# Reshaping a minibinder against a YqaJ viral recombinase domain

Our target is a YqaJ viral recombinase domain-containing protein: MIQVEITEDMKKRAWAKSREMGVIKNSIMKGDGNIAGFIGEEVANVVIEGSISNTYDYDIVDNDGIKYDVKTKRCTSKPKPYYDCSVANFNTKQQCDRYVFVRVENKNRRWGRAWVLGWLGHDEYFEKSRHLKKGQIDPSNNFVVRADCHNVAISELNEFRRSKC

Our starting point is a 70-residue minibinder: GMTVDEALALVFLFVPDLSPSKKEEVRRSLRAFAEGGEITQSQLNDYLAYLDAPDDYNPAYYFGDDDDDQ

Predicted structure:
């Protein structure tokens, strides 16, 4: 995984998109404004260095034309390799080439650190994933699954290469 | 003066960077927006609580459970 600093400019751009996009996003969360997701797009693009787009099917197109859908979760500490990534079942029909997974930290009301965890090809993700059904207890965290989803461990992702480091 | 959009950006993204005087400006603006009907009283209460939330606050209360895809 690659650690990224969440900058003031990234937050400002993410906020502007959050206000422009409104409630069009598919979200099962009750809260207003999915700002963590838009921060996650900015974070992913620090590594991908592509063009952020406003489509349902994908969020970033890299310089080779590869279409990434960015999946972001909020956290309070650096993620561990055995933590799960998730793609909800209503998102499985997105027309993207790859999923990229991001964690954005909000600790003490500061959006400060983030991690680009890695990626999987669209079909590769569903070949590796464990299908969890709504209502079952997730054996990895003992919470009740709120919607059908497809999970992989962070350790199962392909890593991005660090530029010149 | 400060717009609703500007006040909400400061609440959701920039609280640790706000001076005491800037926080008070945000509080005044939020109260005025609630009086004018631009935000609800419930929203006002949540935003004011977040501005003064302790370091061990529950982020899920303000940003929801963050198990969703983009």
């Amino acid at each position: 995984m690659i650690q990224v600093e969440i900058t003031e400019d990234m937050k400002k751009r993410a906020w502007a998109k959050s206000r422009e996009m409104g409630v069009i996003k598919n979200s099962i969360m009750k809260g207003d404004g999915n700002i963590a997701g838009f921060i996650g797009e900015e974070v992913a693009n620090v590594v991908i260095e592509g063009s952020i787009s406003n489509t349902y099917d994908y969020d970033i197109v890299d310089n080779d034309g590869i279409k990434y859908d960015v999946k972001t979760k909020r956290c309070t500490s650096k993620p561990k390799p055995y933590y799960d990534c998730s793609v909800a079942n209503f998102n499985t029909k997105q027309q993207c080439d790859r999923y990229v997974f991001v964690r954005v930290e909000n600790k003490n009301r500061r959006w400060g650190r983030a991690w680009v965890l890695g990626w999987l090809g669209h079909d590769e993700y569903f070949e590796k994933s464990r299908h969890l059904k709504k209502g079952q207890i997730d054996p990895s965290n003992n919470f009740v699954v709120r919607a059908d989803c497809h999970n992989v461990a962070i350790s199962e992702l392909n890593e991005f290469r660090r530029s010149k480091c | 003066g400060m717009t609703v959009d500007e006040a909400l950006a400061l609440v959701f993204l920039f609280v640790p960077d706000l001076s005491p005087s800037k926080k008070e400006e945000v509080r005044r603006s939020l109260r005025a927006f609630a009086e004018g009907g631009e935000i609800t009283q419930s929203q006002l209460n949540d935003y004011l609580a977040y501005l003064d939330a302790p370091d061990d606050y529950n982020p899920a209360y303000y940003f929801g459970d963050d198990d969703d895809d983009q």

Let's look at the site. The binder's first helix lies against the target's Lys11, Trp15, Ile35 and Trp111. Its third helix and the following loop meet target Asn106, Asn108 and Arg109, and its acidic tail reaches toward target Arg74 and Arg146. Every structure and every change in binding we will see is computed, not measured.

## 1. D66Y

Computationally, the binder carrying D66Y binds comparably to the starting design. Tail residue Asp66 touches the target's Lys73 and hydrogen-bonds to the backbone of Arg74. Tyrosine packs against Arg74 instead, and the binder shifts. The trade appears even, so we keep the start as the running best.

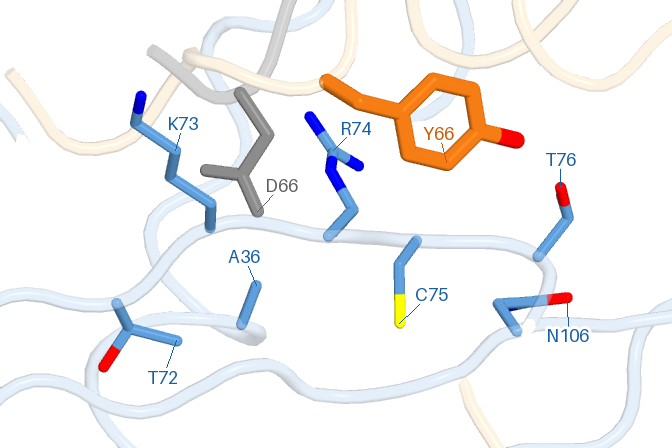
D66Y near Lys73, Arg74 and Thr76, with the old side chain gray, the new one orange and target residues blue. These views use one predicted model apiece and draw its polar contacts as dashes; the text counts only contacts that most of the models share.

## 2. Q43N + Y50H

Given Q43N + Y50H, predicted binding drops sharply. Both sit in the binder's third helix, where Gln43 has no lasting contact and Tyr50 lies against the target's Arg109. That makes Tyr50 the likelier cause, but the variant cannot be placed reliably, and we cannot separate the mutations.

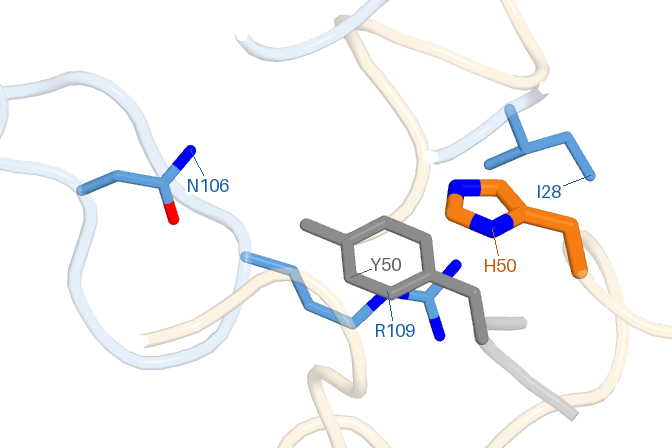
Y50H with target Ile28, Asn106 and Arg109.

## 3. L13Y + G64N

For this binder, L13Y + G64N is predicted to hinder binding severely. Leu13, in the first helix, nestles among target Lys11, Trp15, Ile35 and Trp111, while Gly64's backbone bonds to target Arg74. Either larger side chain might crowd its surroundings, though no dependable structure emerges to tell us.

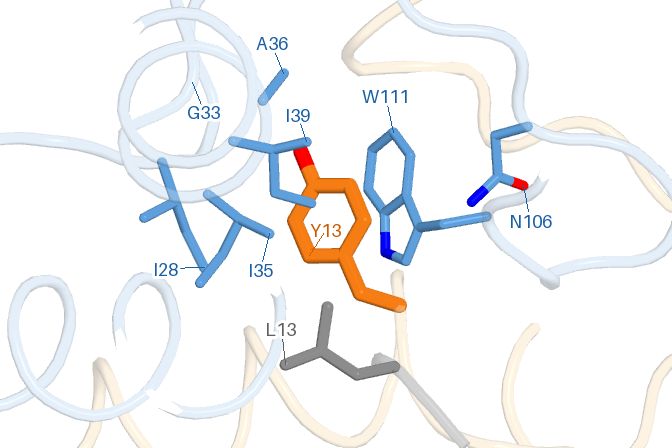
L13Y with target residues including Ile35, Ile39 and Trp111.

## 4. Y50L + D68Q

Next comes Y50L + D68Q, and the computed verdict is strongly destabilizing for binding. The binder's position is again uncertain. Its tail residue Asp68 has no stable contact to lose, so suspicion falls on replacing the ring that rests against target Arg109.

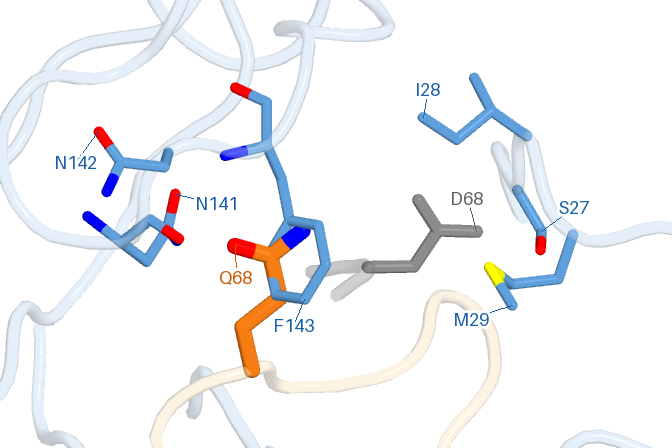
D68Q, laid onto the earlier design's pose, near target Met29, Asn141 and Phe143.

## 5. L13V

Where L13V is made, predicted affinity falls steeply. Valine still touches the target's Lys11 and Trp15, but misses Ile35 and Trp111. The binder shifts and loses backbone hydrogen bonds to target Lys11, Trp111 and Arg109. Being hydrophobic is apparently not enough here: the pocket seems to need leucine's reach and shape.

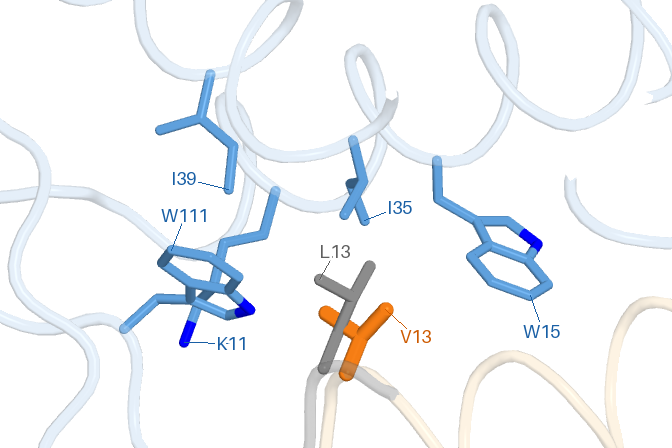
L13V with target Lys11, Trp15, Ile35, Ile39 and Trp111.

## 6. A9M + D66F

As for A9M + D66F, the binder ends up binding better in the prediction. Met9, in the first helix, offers a longer nonpolar side chain to the target's Trp15, which alanine already touches. Phe66 trades aspartate's contacts for packing on target Arg74, Cys75, Thr76 and Asn106. The binder resettles, and its Tyr50 gains a hydrogen bond to that asparagine.

Added packing plausibly helps, though we cannot credit either mutation alone. We carry both forward as the new running best.

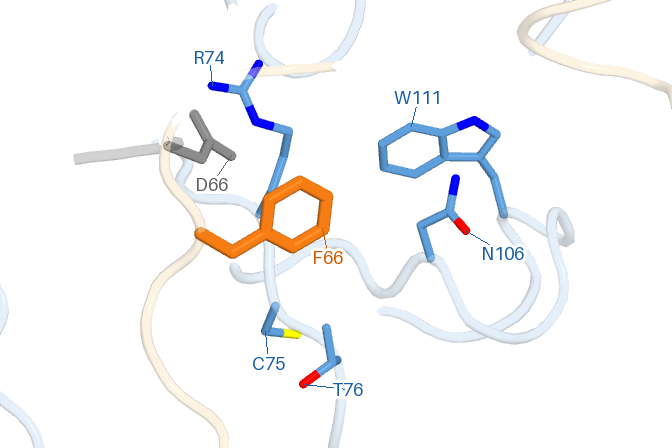
D66F, with the old binder laid onto the new pose, beside target Arg74, Cys75, Thr76 and Asn106.

## 7. F12L + L13R

Computationally, the binder carrying F12L + L13R compares very unfavorably with the running best. Its Phe12 currently touches target Ile28 and bonds through its backbone to Trp111. The variant has no trustworthy placement, but removing that ring and putting a charge in Leu13's largely nonpolar pocket could both be costly.

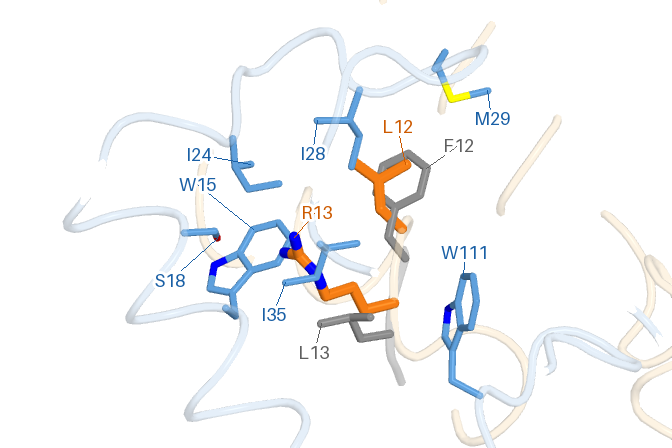
F12L + L13R, laid onto the earlier design's pose, near target Trp15, Ile28, Ile35 and Trp111.

## 8. Y61R

Predicted binding, given Y61R, stays level. Tyr61, in the binder's fourth helix, only grazes target Met29 and Lys30, and arginine finds no lasting partner. Nearby, binder Phe63 exchanges target Arg74 for Ile28. Position 61 seems peripheral, and we keep the running best.

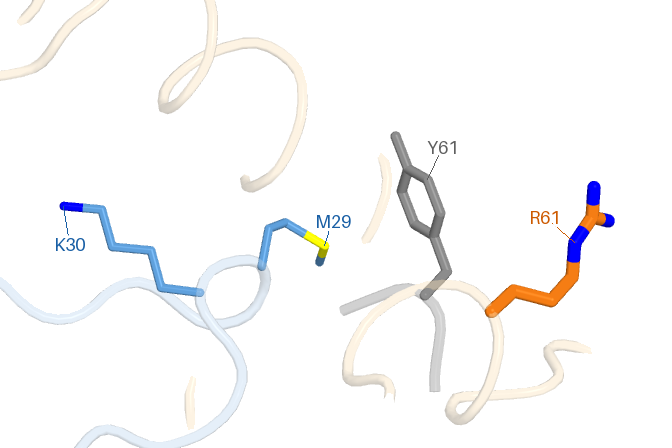
Y61R with target Met29 and Lys30.

## 9. G64P

G64P is predicted to be binding-neutral. The binder's Gly64 now just brushes target Lys30, Gly31 and Arg74, and proline makes no steady contact. Binder Phe63 moves from target Arg74 to Met29, suggesting that this stretch can accommodate a stiffer backbone. The running best stands.

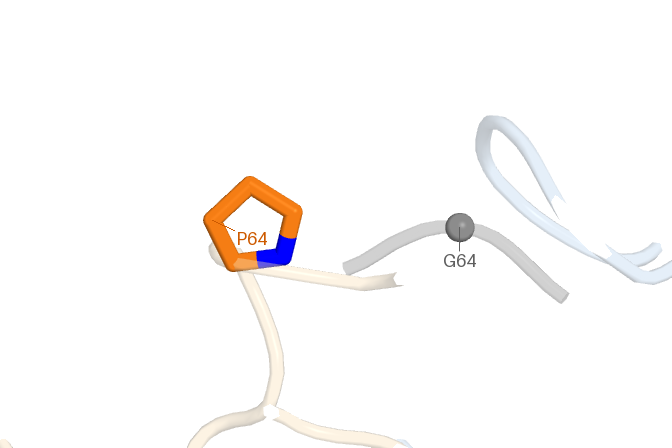
G64P, with the old binder laid onto the new pose and no target residue close enough to draw.

## 10. F12N + Y50E

The change is F12N + Y50E, and the computed verdict is heavily destabilizing. Asn12 hydrogen-bonds to the backbone of target Met29. Glu50 forms a salt bridge with target Arg109 but gives up the bond to Asn106. Meanwhile, binder Leu13 loses target Ile35 and its backbone bond to Lys11. Attractive polar contacts apparently cannot repay the loss of these two rings.

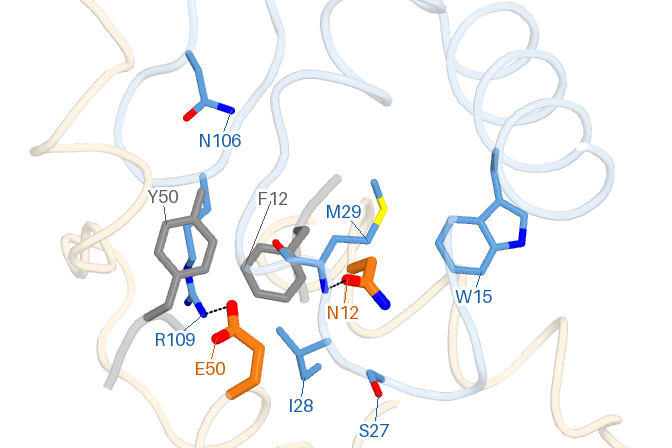
F12N + Y50E with target Trp15, Ile28, Met29, Asn106 and Arg109.

## 11. Y61G

Where Y61G is made, predicted affinity is preserved. Glycine has no steady target contact, and the binder shifts, releasing target Asn106 and Thr76. Together with Y61R, this suggests that the side chain at 61 contributes little. We stay with the running best.

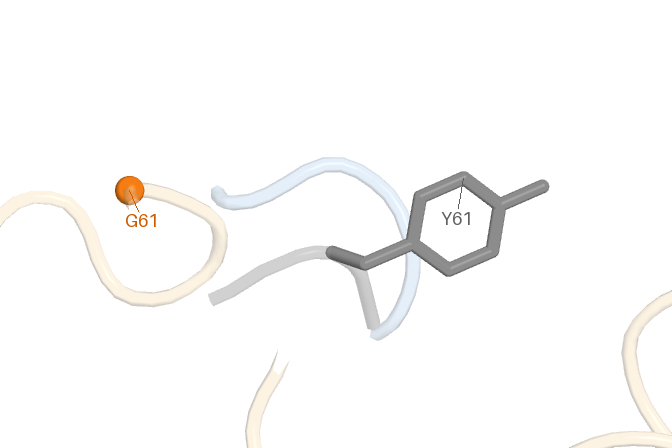
Y61G, with the old binder laid onto the new pose and no target residue within drawing range.

## 12. F14K + D55E

With F14K + D55E, the binder ends up binding much worse in the model. Phe14, in the first helix, lies across target Glu8, Lys11 and Lys12. Lysine gains a salt bridge to Glu8 but brings its charge close to Lys11, and binder Leu13 loses Trp111.

In the binder's loop, Glu55 only skims target Asn108, where aspartate packs. Either mutation may contribute, but notice that a charged patch can offer useful nonpolar surface along its side chains.

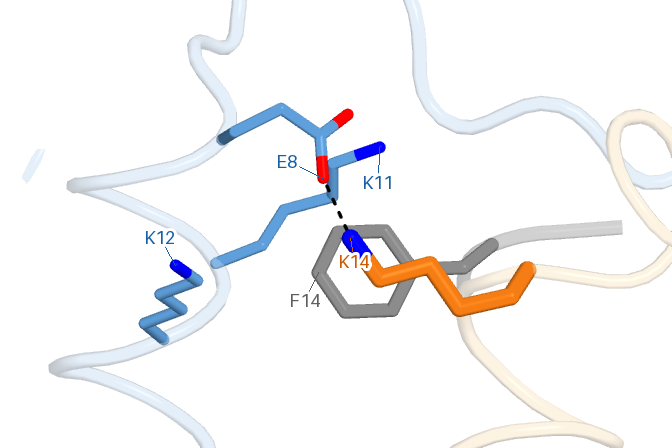
F14K with target Glu8, Lys11 and Lys12.

## 13. F66L

Computationally, the binder carrying F66L is on a par with the running best. Leucine leaves the target patch of Arg74, Cys75, Thr76 and Asn106 and touches Gly31 instead. So the phenylalanine's contacts look replaceable, a reason to be cautious about crediting them for round 6. We retain Phe66.

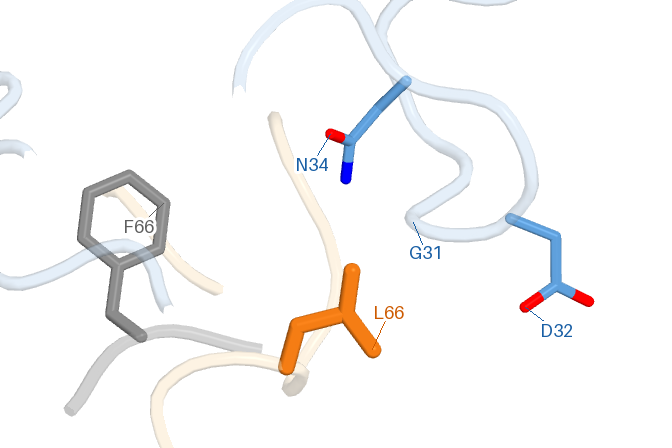
F66L with target Gly31, Asp32 and Asn34.

## 14. P16L + F63K

Given P16L + F63K, predicted binding drops. Leu16, in the first helix, keeps proline's contacts with target Arg109 and Arg110. In the fourth helix, Phe63 packs on target Arg74 and Trp111 and makes backbone bonds to Gly31 and Arg74. Lysine keeps none of this, and the binder shifts. A positive charge probably suits that spot poorly, although P16L may share the blame.

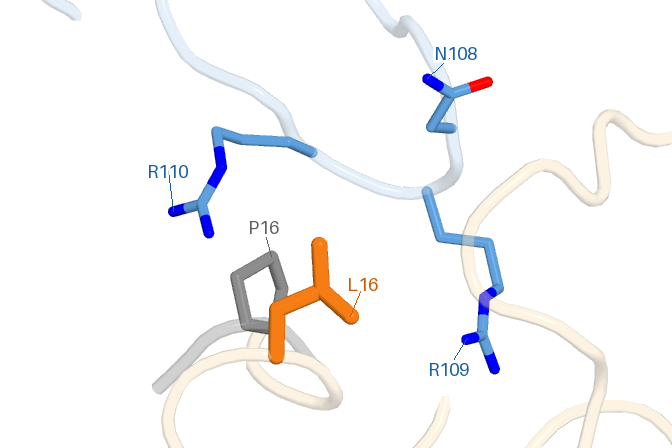
P16L with target Asn108, Arg109 and Arg110.

## 15. D52P

For this binder, D52P is expected to hinder binding greatly. Asp52 hardly reaches the target's Arg109, and proline has no steady contact. But this is the third helix, next to backbone groups that bond to that arginine, and proline may distort it. Consistent with that, the binder moves, its Val15 leaves Arg109, and its Tyr50 releases target Asn106.

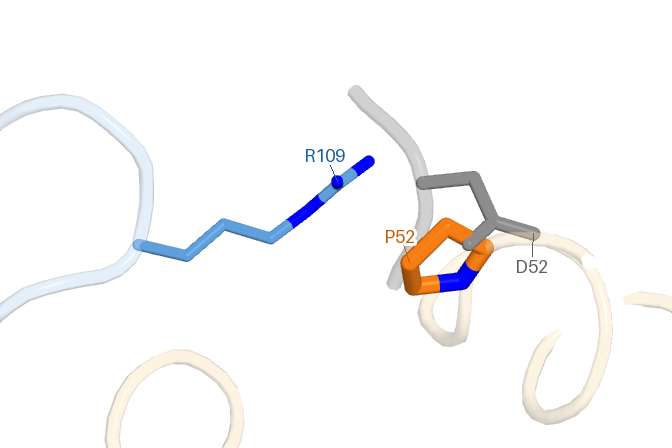
D52P with target Arg109.

## 16. M9V + D55A

For M9V + D55A, the computed verdict is sharply destabilizing. Val9 still touches target Trp15, Ala55 scarcely reaches target Asn108, and binder Leu13 loses target Ile35. Valine's poorer fit to helices might matter, as might the missing aspartate. These modest contact changes do not fully explain so large a fall.

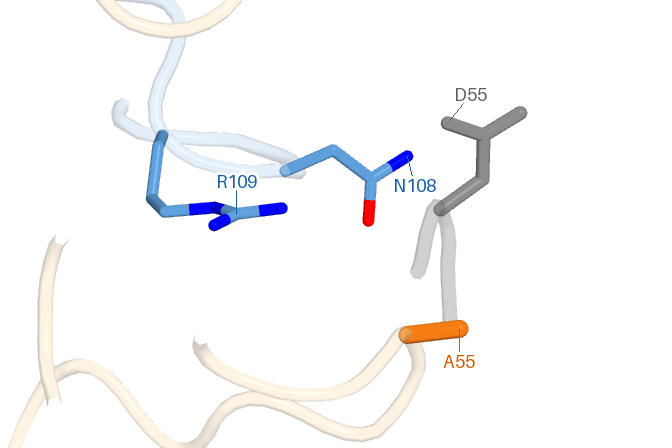
D55A with target Asn108 and Arg109.

## 17. Y50S

Where Y50S is made, predicted affinity plunges. Serine hydrogen-bonds to target Arg109 and touches Ile28, but loses the packing on Arg109 and the bond to Asn106. The binder shifts, and its Phe12 and Leu13 lose their backbone bonds to the target.

Here position 50 changes alone. Tyrosine's broad ring probably helps seat the whole binder, which also fits the paired results with histidine, leucine and glutamate.

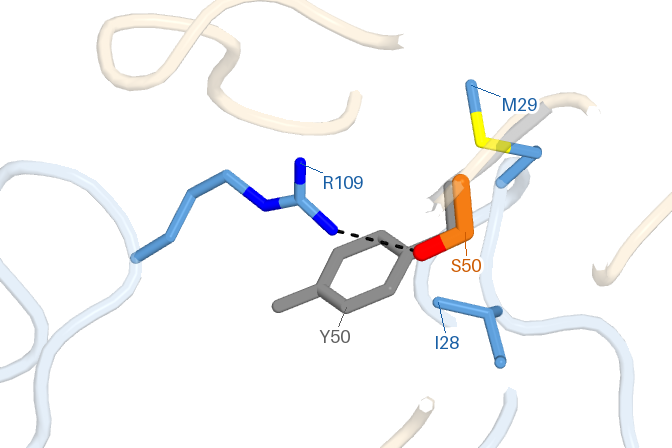
Y50S, with the old binder laid onto the new pose, near target Ile28, Met29 and Arg109.

## 18. M9F + G64Y

As for M9F + G64Y, the binder is predicted to bind far worse. Phe9 keeps target Trp15 and adds Lys12, which binder Phe14 loses. Tyr64, a large step up from glycine, packs on and hydrogen-bonds to target Lys30. Phe9 may be displacing Phe14, but the contacts give no clear explanation.

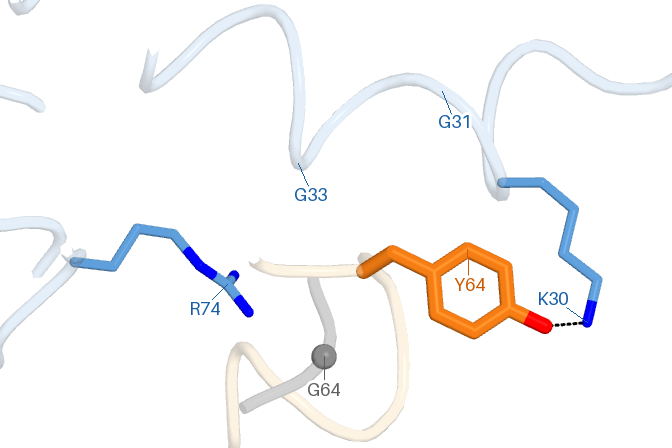
G64Y with target Lys30, Gly31, Gly33 and Arg74.

## 19. Y62F

Computationally, the binder carrying Y62F compares favorably with the running best. In the fourth helix, both rings pack on the target's Met29. Dropping the hydroxyl may suit that nonpolar neighbor, but no new contact accounts for the gain, and binder Tyr57 and Phe63 each lose an interaction. We carry Y62F forward.

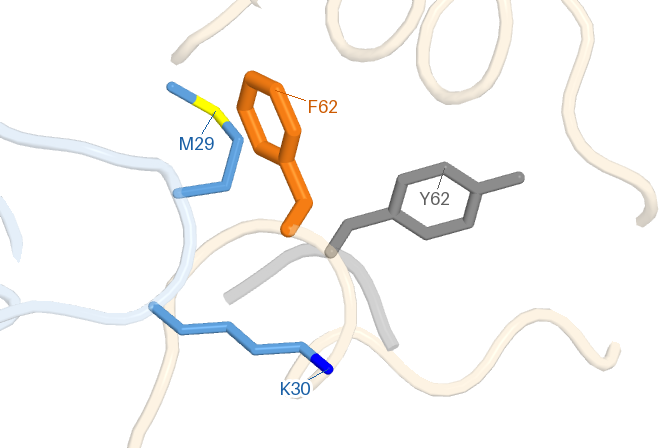
Y62F with target Met29 and Lys30.

## What this target wants

The overall best design carries A9M + Y62F + D66F, and is predicted to bind far better than the start, with a confidently modelled interface: GMTVDEALMLVFLFVPDLSPSKKEEVRRSLRAFAEGGEITQSQLNDYLAYLDAPDDYNPAYFFGDFDDDQ

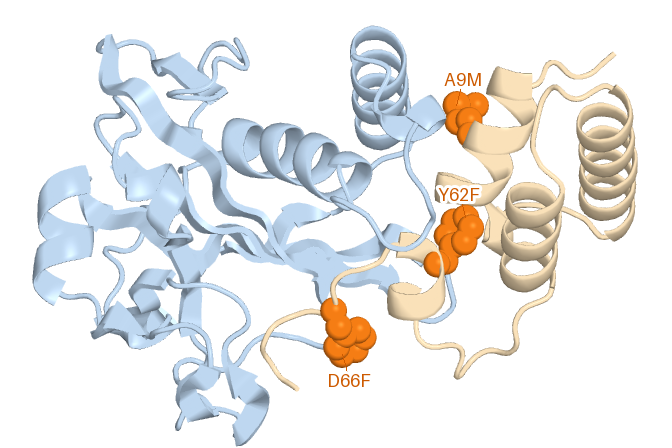
The final complex, with the target pale blue, the binder pale orange and the side chains that differ from the start as orange spheres.

The predictions favor two anchors on the binder. Leu13 supplies a nonpolar side chain long enough to reach target Ile35 and Trp111, and Tyr50 supplies a ring against target Arg109 with a hydrogen bond to Asn106. They also favor phenylalanine at 62, against target Met29.

With less certainty, because these positions change only in pairs, the predictions favor Met9 and Phe12 beside target Trp15, Phe14 across Glu8, Lys11 and Lys12, Asp55 at Asn108, and Phe63 on Arg74 and Trp111. Binder positions 61 and 66 look permissive, and Phe66 has no steady contact in the final model.

What should we avoid? The predictions argue against shrinking either anchor, putting proline at 52, and trading well-packed rings for polar side chains, even when the trade brings a new salt bridge.